Researcher: The target is an SRPBCC domain-containing protein from a candidate division Zixibacteria bacterium.

Target sequence: MVVPKKFDWSQFTLNIAIKAAPSKVYKAWTDSKEICKWFAYDAEVEPKKGGKFSLTDIYGNSFDMQMLGARKDSRIHFTFGMNDEQVEVKLKKSGRYTVCELHQFNMKTSPNHKWDTHMEQRAGWTFFLTNLKAWLEHGIDLRSHDDKWGYADNFVNS

Starting minibinder: MREFSPEKERQAEKVYREFARENIDIEEILANPRGREALERYVRNHVLADLVDTGKVKKIYGKRR

Predicted structure:
Amino acid sequence: MVVPKKFDWSQFTLNIAIKAAPSKVYKAWTDSKEICKWFAYDAEVEPKKGGKFSLTDIYGNSFDMQMLGARKDSRIHFTFGMNDEQVEVKLKKSGRYTVCELHQFNMKTSPNHKWDTHMEQRAGWTFFLTNLKAWLEHGIDLRSHDDKWGYADNFVNS
Amino acid sequence: MREFSPEKERQAEKVYREFARENIDIEEILANPRGREALERYVRNHVLADLVDTGKVKKIYGKRR
């Protein structure tokens, strides 16, 4: 048995299979109106190197990120968060599905960043990738649209 | 972590196996309150993803339209 390598807290990869064409998934990430159906409240997206990737949340907070690159129907790459954090999304057709692979990297790894960044962002992207699937497959938006209860931590019947 | 349904338990087991394969120290995560909260959300979101994948989400969320 090979001695296991230490886990790299600076990155993670998530995959989700979506029953939609790569062009529909790509549009959901790159069209300013479509990304608001599952991810943002308002958005300006220019899918090219150096283009805008500006999102507004339900509270009106603006996050001005930047497109680092895009390849139609197959790849989206943008800055996300702070301190050179990046996300790369790759789309690969598999039968009637598109596998949407999301890789976030360059996260800080000092003690609290394991929870406050890596785990929080991993959990957050799992929700939003699930919402992307729900939207494209079923026309359902899983987000709360009540600004009092939107983004409330652990606000479920527990 | 509370274990209320077979679906949640199955998704938690999948996550724990994923973390074991990646050499993520689950006990370190569980020892920190914010780590526990994030892990619980991660598992819950896997349950939600399964509901979407099986189509059961339409019975639950479709009634809110």

Modeller: Every structure and outcome here is a computed prediction, with no binding measured.

Researcher: What does p.Glu37Arg/p.Arg41Gln/p.Tyr42Phe/p.Lys58Asp do to the binder? In order, the old residues graze the target's Asn154, form a salt bridge with its Glu120, pack against Arg122, Ala123 and Thr126, and contact His138 and Ile140.

Modeller: It is predicted to be severely harmful, leaving no reliable binding pose. Losing the salt bridge may contribute, but the substitutions cannot be separated.

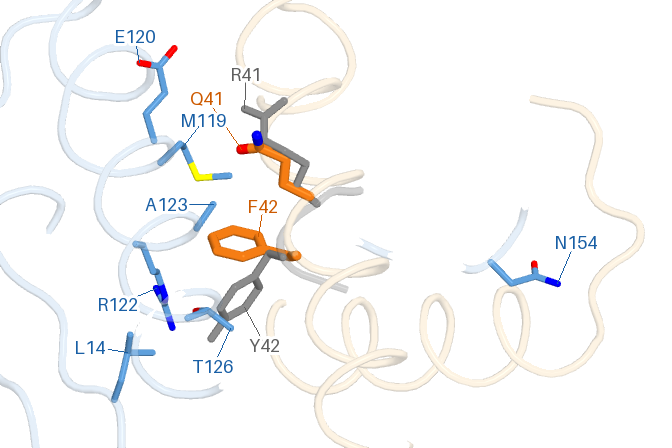
The binder's p.Tyr42Phe/p.Arg41Gln, old side chains gray and new orange, with target residues including Glu120, Arg122 and Thr126 in blue. Each close-up shows one of several predicted models, with close polar atoms joined by dashes; the description keeps to bonds found in a majority of the models.

Researcher: And p.Ile24Val/p.Arg41Tyr/p.Arg44Leu/p.Val57Arg? Ile24 rests on the target's Phe7 and Trp9, Arg41 pairs with Glu120, Arg44 skims Asn154 and Val156, and Val57 meets His138.

Modeller: This is predicted to be very damaging, with no convincing complex. Again the target's Glu120 loses its positive partner, a possible shared cause.

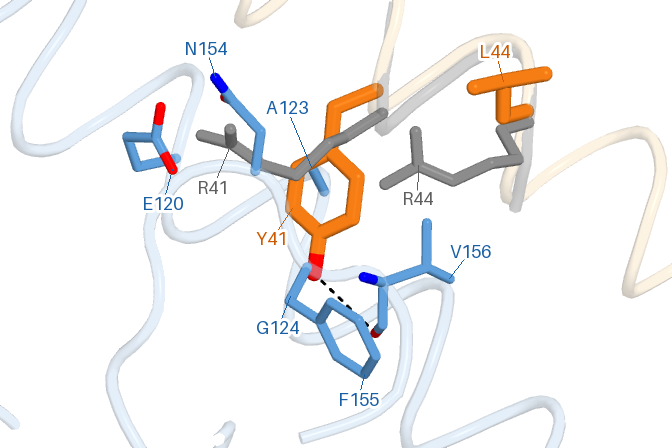
Substitutions p.Arg41Tyr/p.Arg44Leu near the target's Glu120, Asn154 and Val156.

Researcher: What about p.Glu22Gln/p.Ile29Tyr/p.Arg34Met/p.Leu48Glu? Glu22 brushes the target's Phe7, Ile29 contacts Trp9 and Trp115, Arg34 pairs with Asp116, and Leu48 lies against Phe127, Thr130 and Leu142.

Modeller: The set is predicted to be highly damaging, and the binder cannot be placed confidently. One suspect is Glu48, which would bring charge into a largely hydrophobic patch.

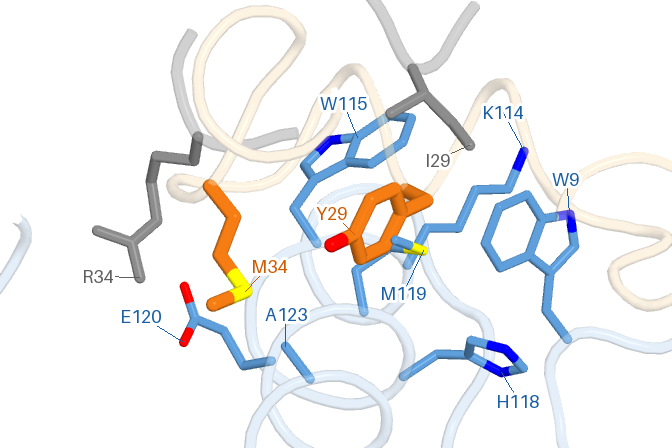
Substitutions p.Ile29Tyr/p.Arg34Met, overlaid on the parent's pose near the target's Trp9 and Trp115.

Researcher: Take p.Glu18Asp/p.Phe19Met/p.Arg34Glu/p.Asn45His. Glu18 grazes the target's Arg122, Phe19 covers Met119 and Arg122, and Arg34 pairs with Asp116. Asn45 hydrogen-bonds to the backbone of Ala123 and contacts Thr126 and Phe127.

Modeller: Together they are predicted to be severely harmful, and no dependable pose emerges. Glu34 could repel the target's Asp116, though the others may also matter.

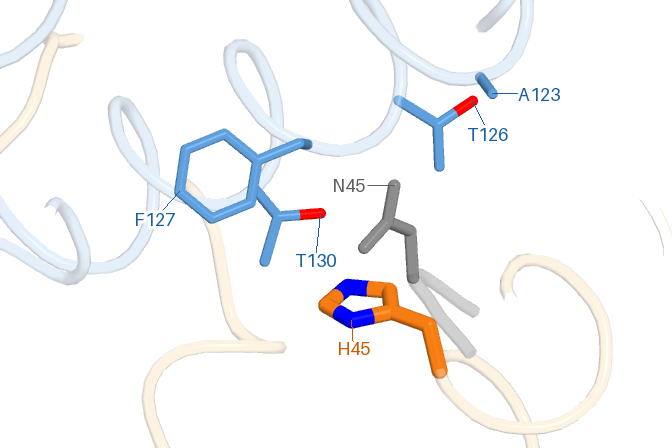
Substitution p.Asn45His, overlaid on the parent's pose beside the target's Ala123, Thr126 and Phe127.

Researcher: How does p.Glu22Leu fare? The glutamate only brushes the target's Phe7.

Modeller: It is predicted to be helpful, and this variant becomes the parent sequence. Leu22 packs against that ring, which probably suits a hydrocarbon side chain better than a carboxylate.

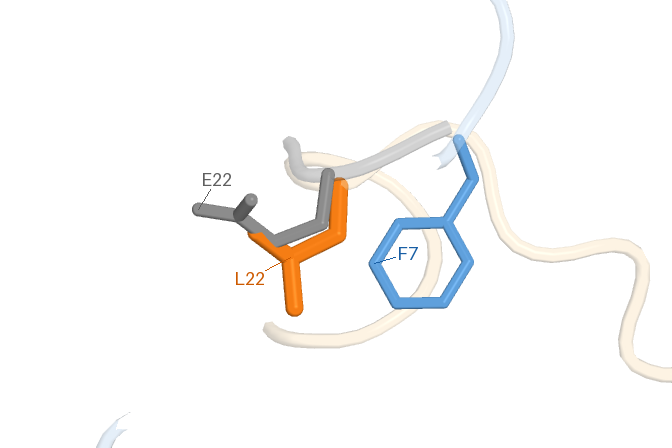
Substitution p.Glu22Leu beside the target's Phe7.

Researcher: And p.Glu28Met? Glu28 has a salt bridge with the target's Lys114 and leans on Trp115.

Modeller: That is predicted to be very harmful. Met28 contacts the target's Trp9 and Trp115, but the Lys114 bridge disappears, the binder shifts, and its Glu18 loses a salt bridge with the target's Arg122. Extra packing apparently cannot replace the charge.

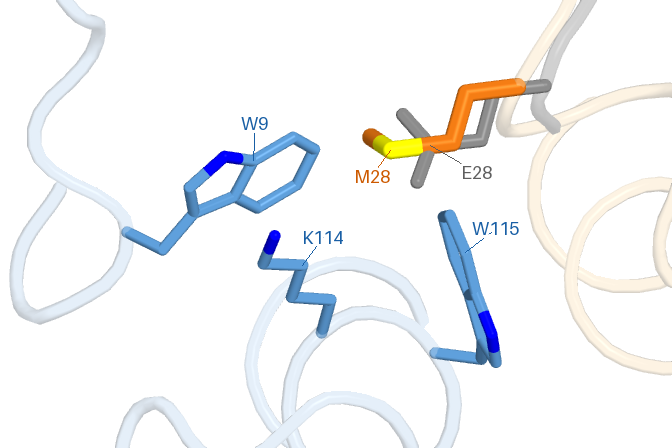
Substitution p.Glu28Met with the target's Trp9, Lys114 and Trp115.

Researcher: What of p.Asn32Pro, where a loop asparagine rests on the target's Trp115?

Modeller: Proline is predicted to be severely damaging, with no credible pose. Its ring restricts the backbone and may distort the turn between the binder's second and third helices.

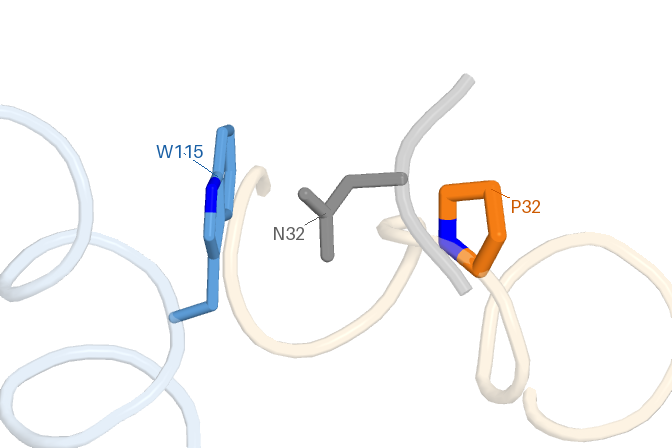
Substitution p.Asn32Pro, overlaid on the parent's pose by the target's Trp115.

Researcher: Consider p.Ile29Val/p.Arg34Lys. Ile29 touches the target's Trp9 and Trp115, and Arg34 pairs with Asp116.

Modeller: The pair is predicted to be advantageous, and both enter the parent sequence. Val29 keeps only the Trp115 contact, and Lys34 preserves the salt bridge. The contacts don't explain the gain or say which substitution supplies it.

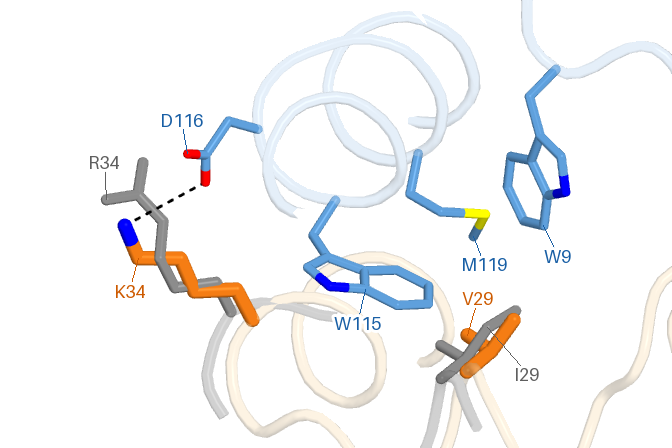
Substitutions p.Ile29Val/p.Arg34Lys near the target's Trp9, Trp115 and Asp116.

Researcher: What happens with p.Tyr42Pro? Tyr42, in the third helix, lies across the target's Arg122, Ala123 and Thr126.

Modeller: It is predicted to be highly harmful, yielding no trustworthy complex. Proline removes the aromatic surface and lacks the backbone hydrogen-bond donor a helix needs, so packing and fold may both suffer.

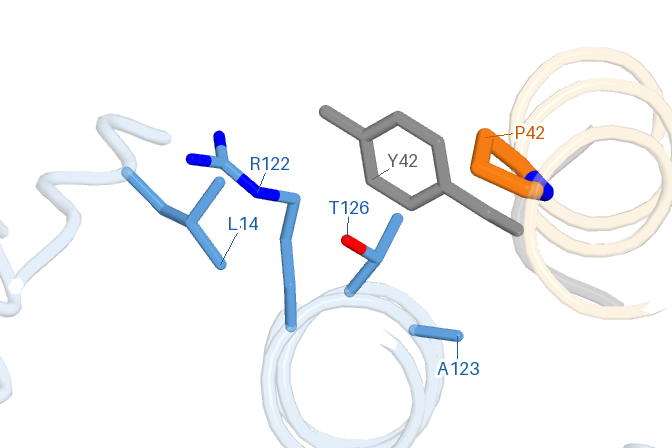
Substitution p.Tyr42Pro facing the target's Arg122, Ala123 and Thr126.

Researcher: And p.Glu3Asp/p.Glu18Asp/p.Tyr42Arg/p.Val52Leu? Glu3 has no lasting contact, Glu18 pairs with the target's Arg122, and Tyr42 sits as before. Val52 packs against the target's Thr130, Lys133 and Ala134, with a backbone hydrogen bond to His138.

Modeller: This combination is predicted to be very damaging, and the pose becomes uncertain. Arg42 might repel the target's Arg122, or the shorter Asp18 might fail to reach it.

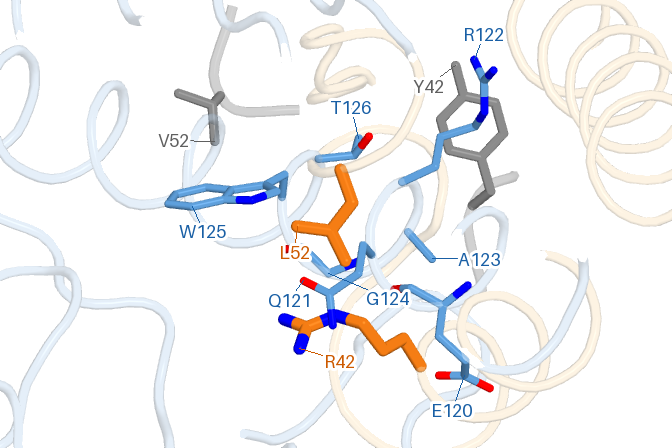
Substitutions p.Val52Leu/p.Tyr42Arg, overlaid on the parent's pose, with the target's Arg122, Ala123 and Thr126.

Researcher: How about p.Glu28Gln, at the glutamate that contacts the target's Lys114 and Trp115?

Modeller: It is predicted to be severely harmful, with no reliable placement. Glutamine keeps roughly the shape but, like methionine, drops the charge, suggesting that the salt bridge is what counts.

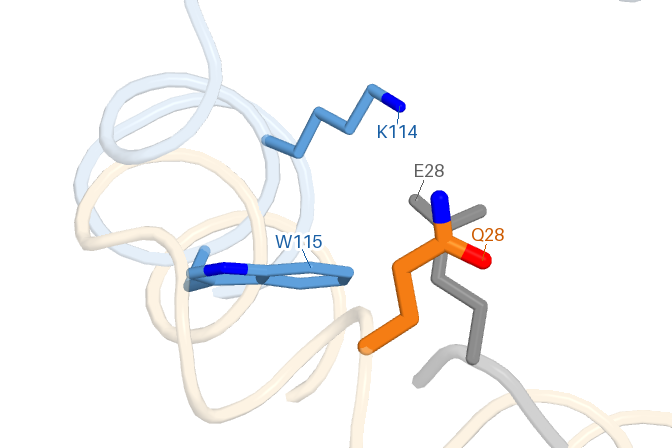
Substitution p.Glu28Gln, overlaid on the parent's pose near the target's Lys114 and Trp115.

Researcher: What does p.Met1Gln/p.Val52His/p.Val57Met/p.Tyr61Asp do? Met1 makes no stable contact. Val52 sits by the target's Thr130, Lys133, Ala134 and His138, Val57 on His138, and Tyr61 on Ile140 and Leu142.

Modeller: These are predicted to be highly damaging together, giving no convincing pose. His52 may crowd its site, and Asp61 would offer charge to hydrophobic neighbours.

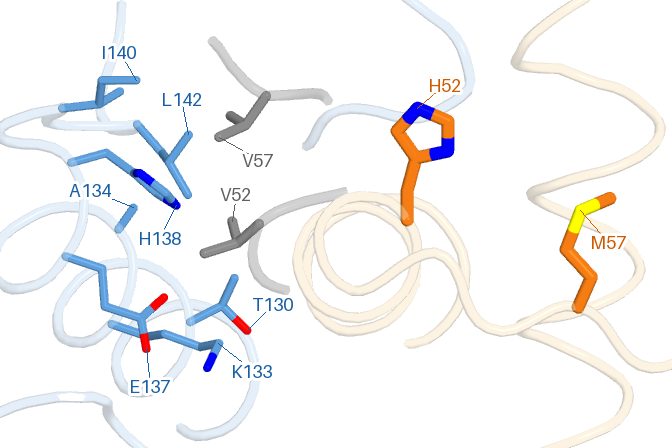
Substitutions p.Val52His/p.Val57Met, overlaid on the parent's pose near the target's Thr130, Ala134 and His138.

Researcher: And p.Leu48Phe/p.Ile60Arg? Leu48 contacts the target's Phe127, Thr130 and Leu142, and Ile60 its Phe155.

Modeller: The variant is predicted to be very harmful and cannot be positioned reliably. Phe48 may fit poorly, or Arg60 may spoil a hydrophobic contact.

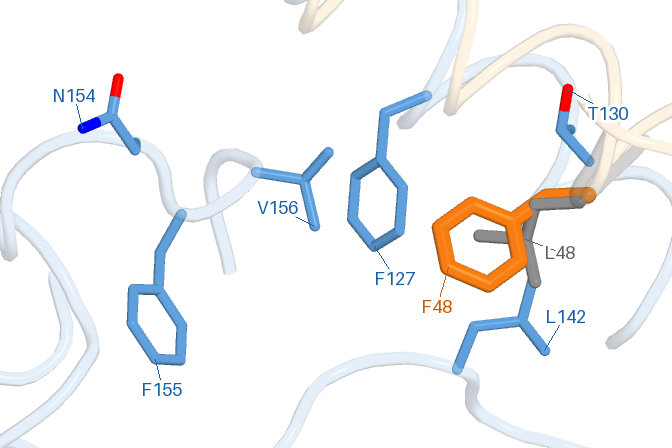
Substitution p.Leu48Phe among the target's Phe127, Thr130 and Leu142.

Researcher: What about p.Asn45Val? Asn45 hydrogen-bonds to the target's Ala123 backbone and touches Thr126 and Phe127.

Modeller: Valine is predicted to be harmful. It keeps the packing but loses the hydrogen bond. The binder's Phe19, Ala38 and Leu39 lose contact with the target's Arg122, Glu120 and Met119 respectively, while Lys34 gains Trp115 and Leu48 gains Val156. The bond probably helps seat the helix.

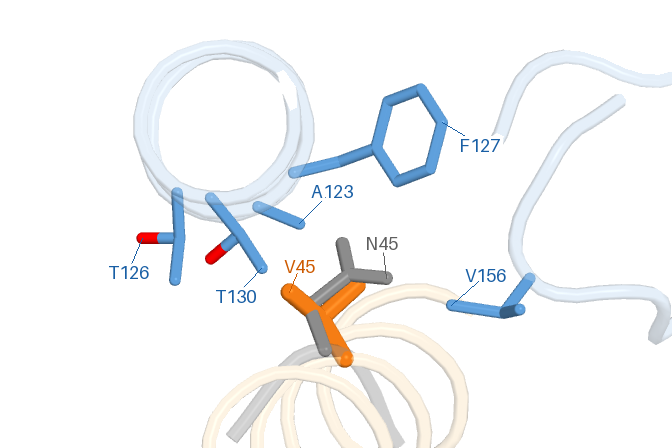
Substitution p.Asn45Val beside the target's Ala123, Thr126 and Phe127.

Researcher: Take p.Glu3Asp/p.Leu30Lys/p.Ala49Leu/p.Lys58Val. Glu3 and Leu30 have no persistent contacts, Ala49 touches the target's Thr130, and Lys58 its His138.

Modeller: The set is predicted to be advantageous, and all four join the parent sequence. The pose shifts, Leu49 reaches the target's Ile16 as well as Thr130, and Val58 stays on His138. Asp3 and Lys30 still make no lasting contact. The added hydrophobic packing is a plausible cause, though it isn't isolated.

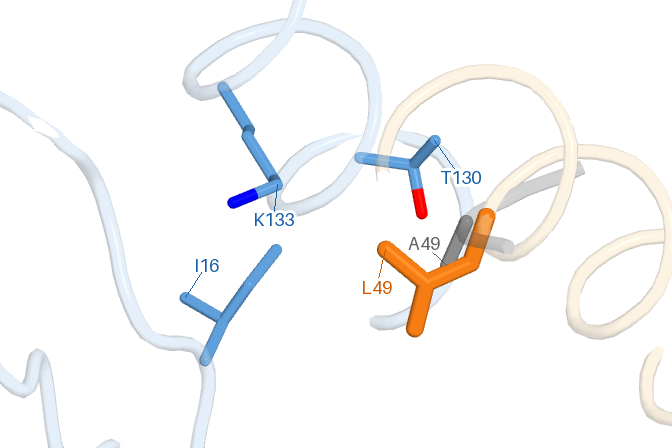
Substitution p.Ala49Leu near the target's Ile16 and Thr130.

Researcher: And p.Arg10Ala/p.Val29Ile/p.Leu49Ala/p.Val58Lys? Arg10 has no regular partner. Val29 now touches the target's Trp9, Trp115 and Met119, Leu49 its Ile16 and Thr130, and Val58 its His138.

Modeller: This is predicted to be damaging. Ile29 loses the target's Met119 and Ala49 loses Ile16, while Lys58 keeps His138 and Ala10 makes no stable contact. Either loss could be responsible.

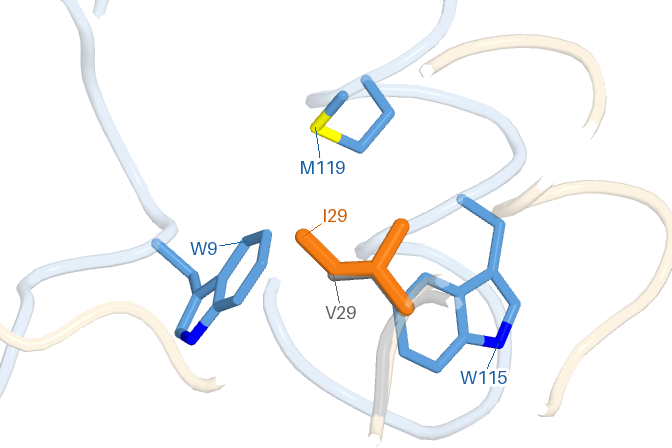
Substitution p.Val29Ile with the target's Trp9, Trp115 and Met119.

Researcher: How does p.Leu48Tyr fare? Leu48 nestles among the target's Phe127, Thr130, Leu142 and Trp149.

Modeller: Tyrosine is predicted to be harmful. It abandons all four for the target's Val156. The pocket seems ill-suited to a bulky ring, consistent with the earlier Phe48 variant.

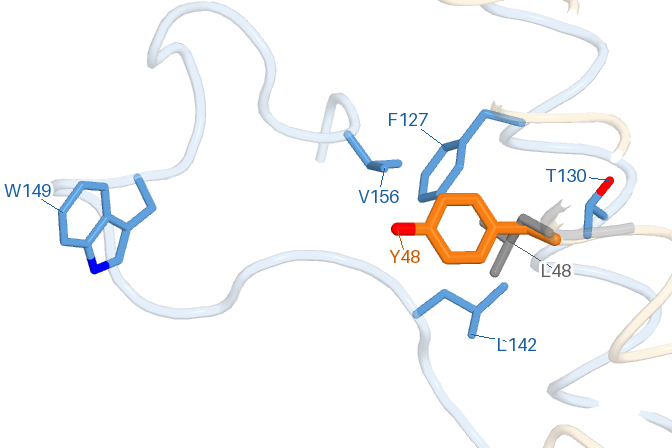
Substitution p.Leu48Tyr with the target's Phe127, Leu142, Trp149 and Val156.

Researcher: What of p.Gly35Ser/p.Val52Thr? Gly35 grazes the target's Trp115, and Val52 packs against its Thr130, Lys133 and Ala134.

Modeller: The pair is predicted to be severely damaging, with no dependable pose. Ser35 may crowd the tryptophan, or Thr52 may put a hydroxyl where a methyl fits better.

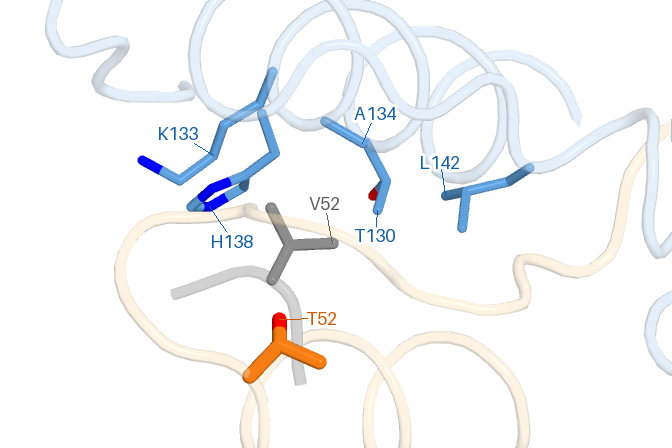
Substitution p.Val52Thr, overlaid on the parent's pose near the target's Thr130, Lys133 and Ala134.

Researcher: Which design is best overall?

Modeller: The one carrying p.Glu3Asp/p.Glu22Leu/p.Ile29Val/p.Leu30Lys/p.Arg34Lys/p.Ala49Leu/p.Lys58Val. It is predicted to be far better than the start, with a confidently modelled interface.

Its sequence: MRDFSPEKERQAEKVYREFARLNIDIEEVKANPKGREALERYVRNHVLLDLVDTGKVVKIYGKRR

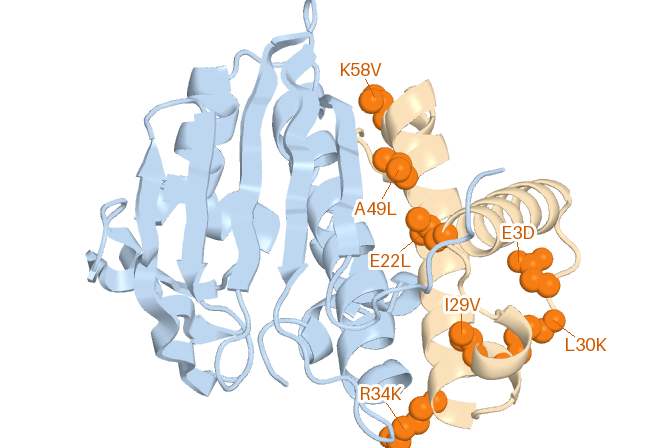
The final complex, target pale blue and binder pale orange, with side chains that differ from the start as orange spheres.

Researcher: So what does this target want from a binder?

Modeller: The predictions favor hydrophobic packing held in place by specific polar contacts. Single substitutions support the binder's Leu22 against the target's Phe7, a negative Glu28 opposite Lys114, Asn45 hydrogen-bonded to the Ala123 backbone, and an aliphatic Leu48 among Phe127, Thr130, Leu142 and Trp149.

With less direct support, they favor the binder's compact Val29 against the target's Trp9, Trp115 and Met119, aromatic Phe19 and Tyr42 beside Arg122, Leu49 reaching Ile16, and Val52 against Ala134. The binder's Glu18, Arg41 and Asp53 complement the charges of the target's Arg122, Glu120 and Lys133.

In the binder, the predictions argue against neutralizing Glu28, removing Asn45's hydrogen bond, putting a ring or charge at position 48, and introducing proline at 32 or 42.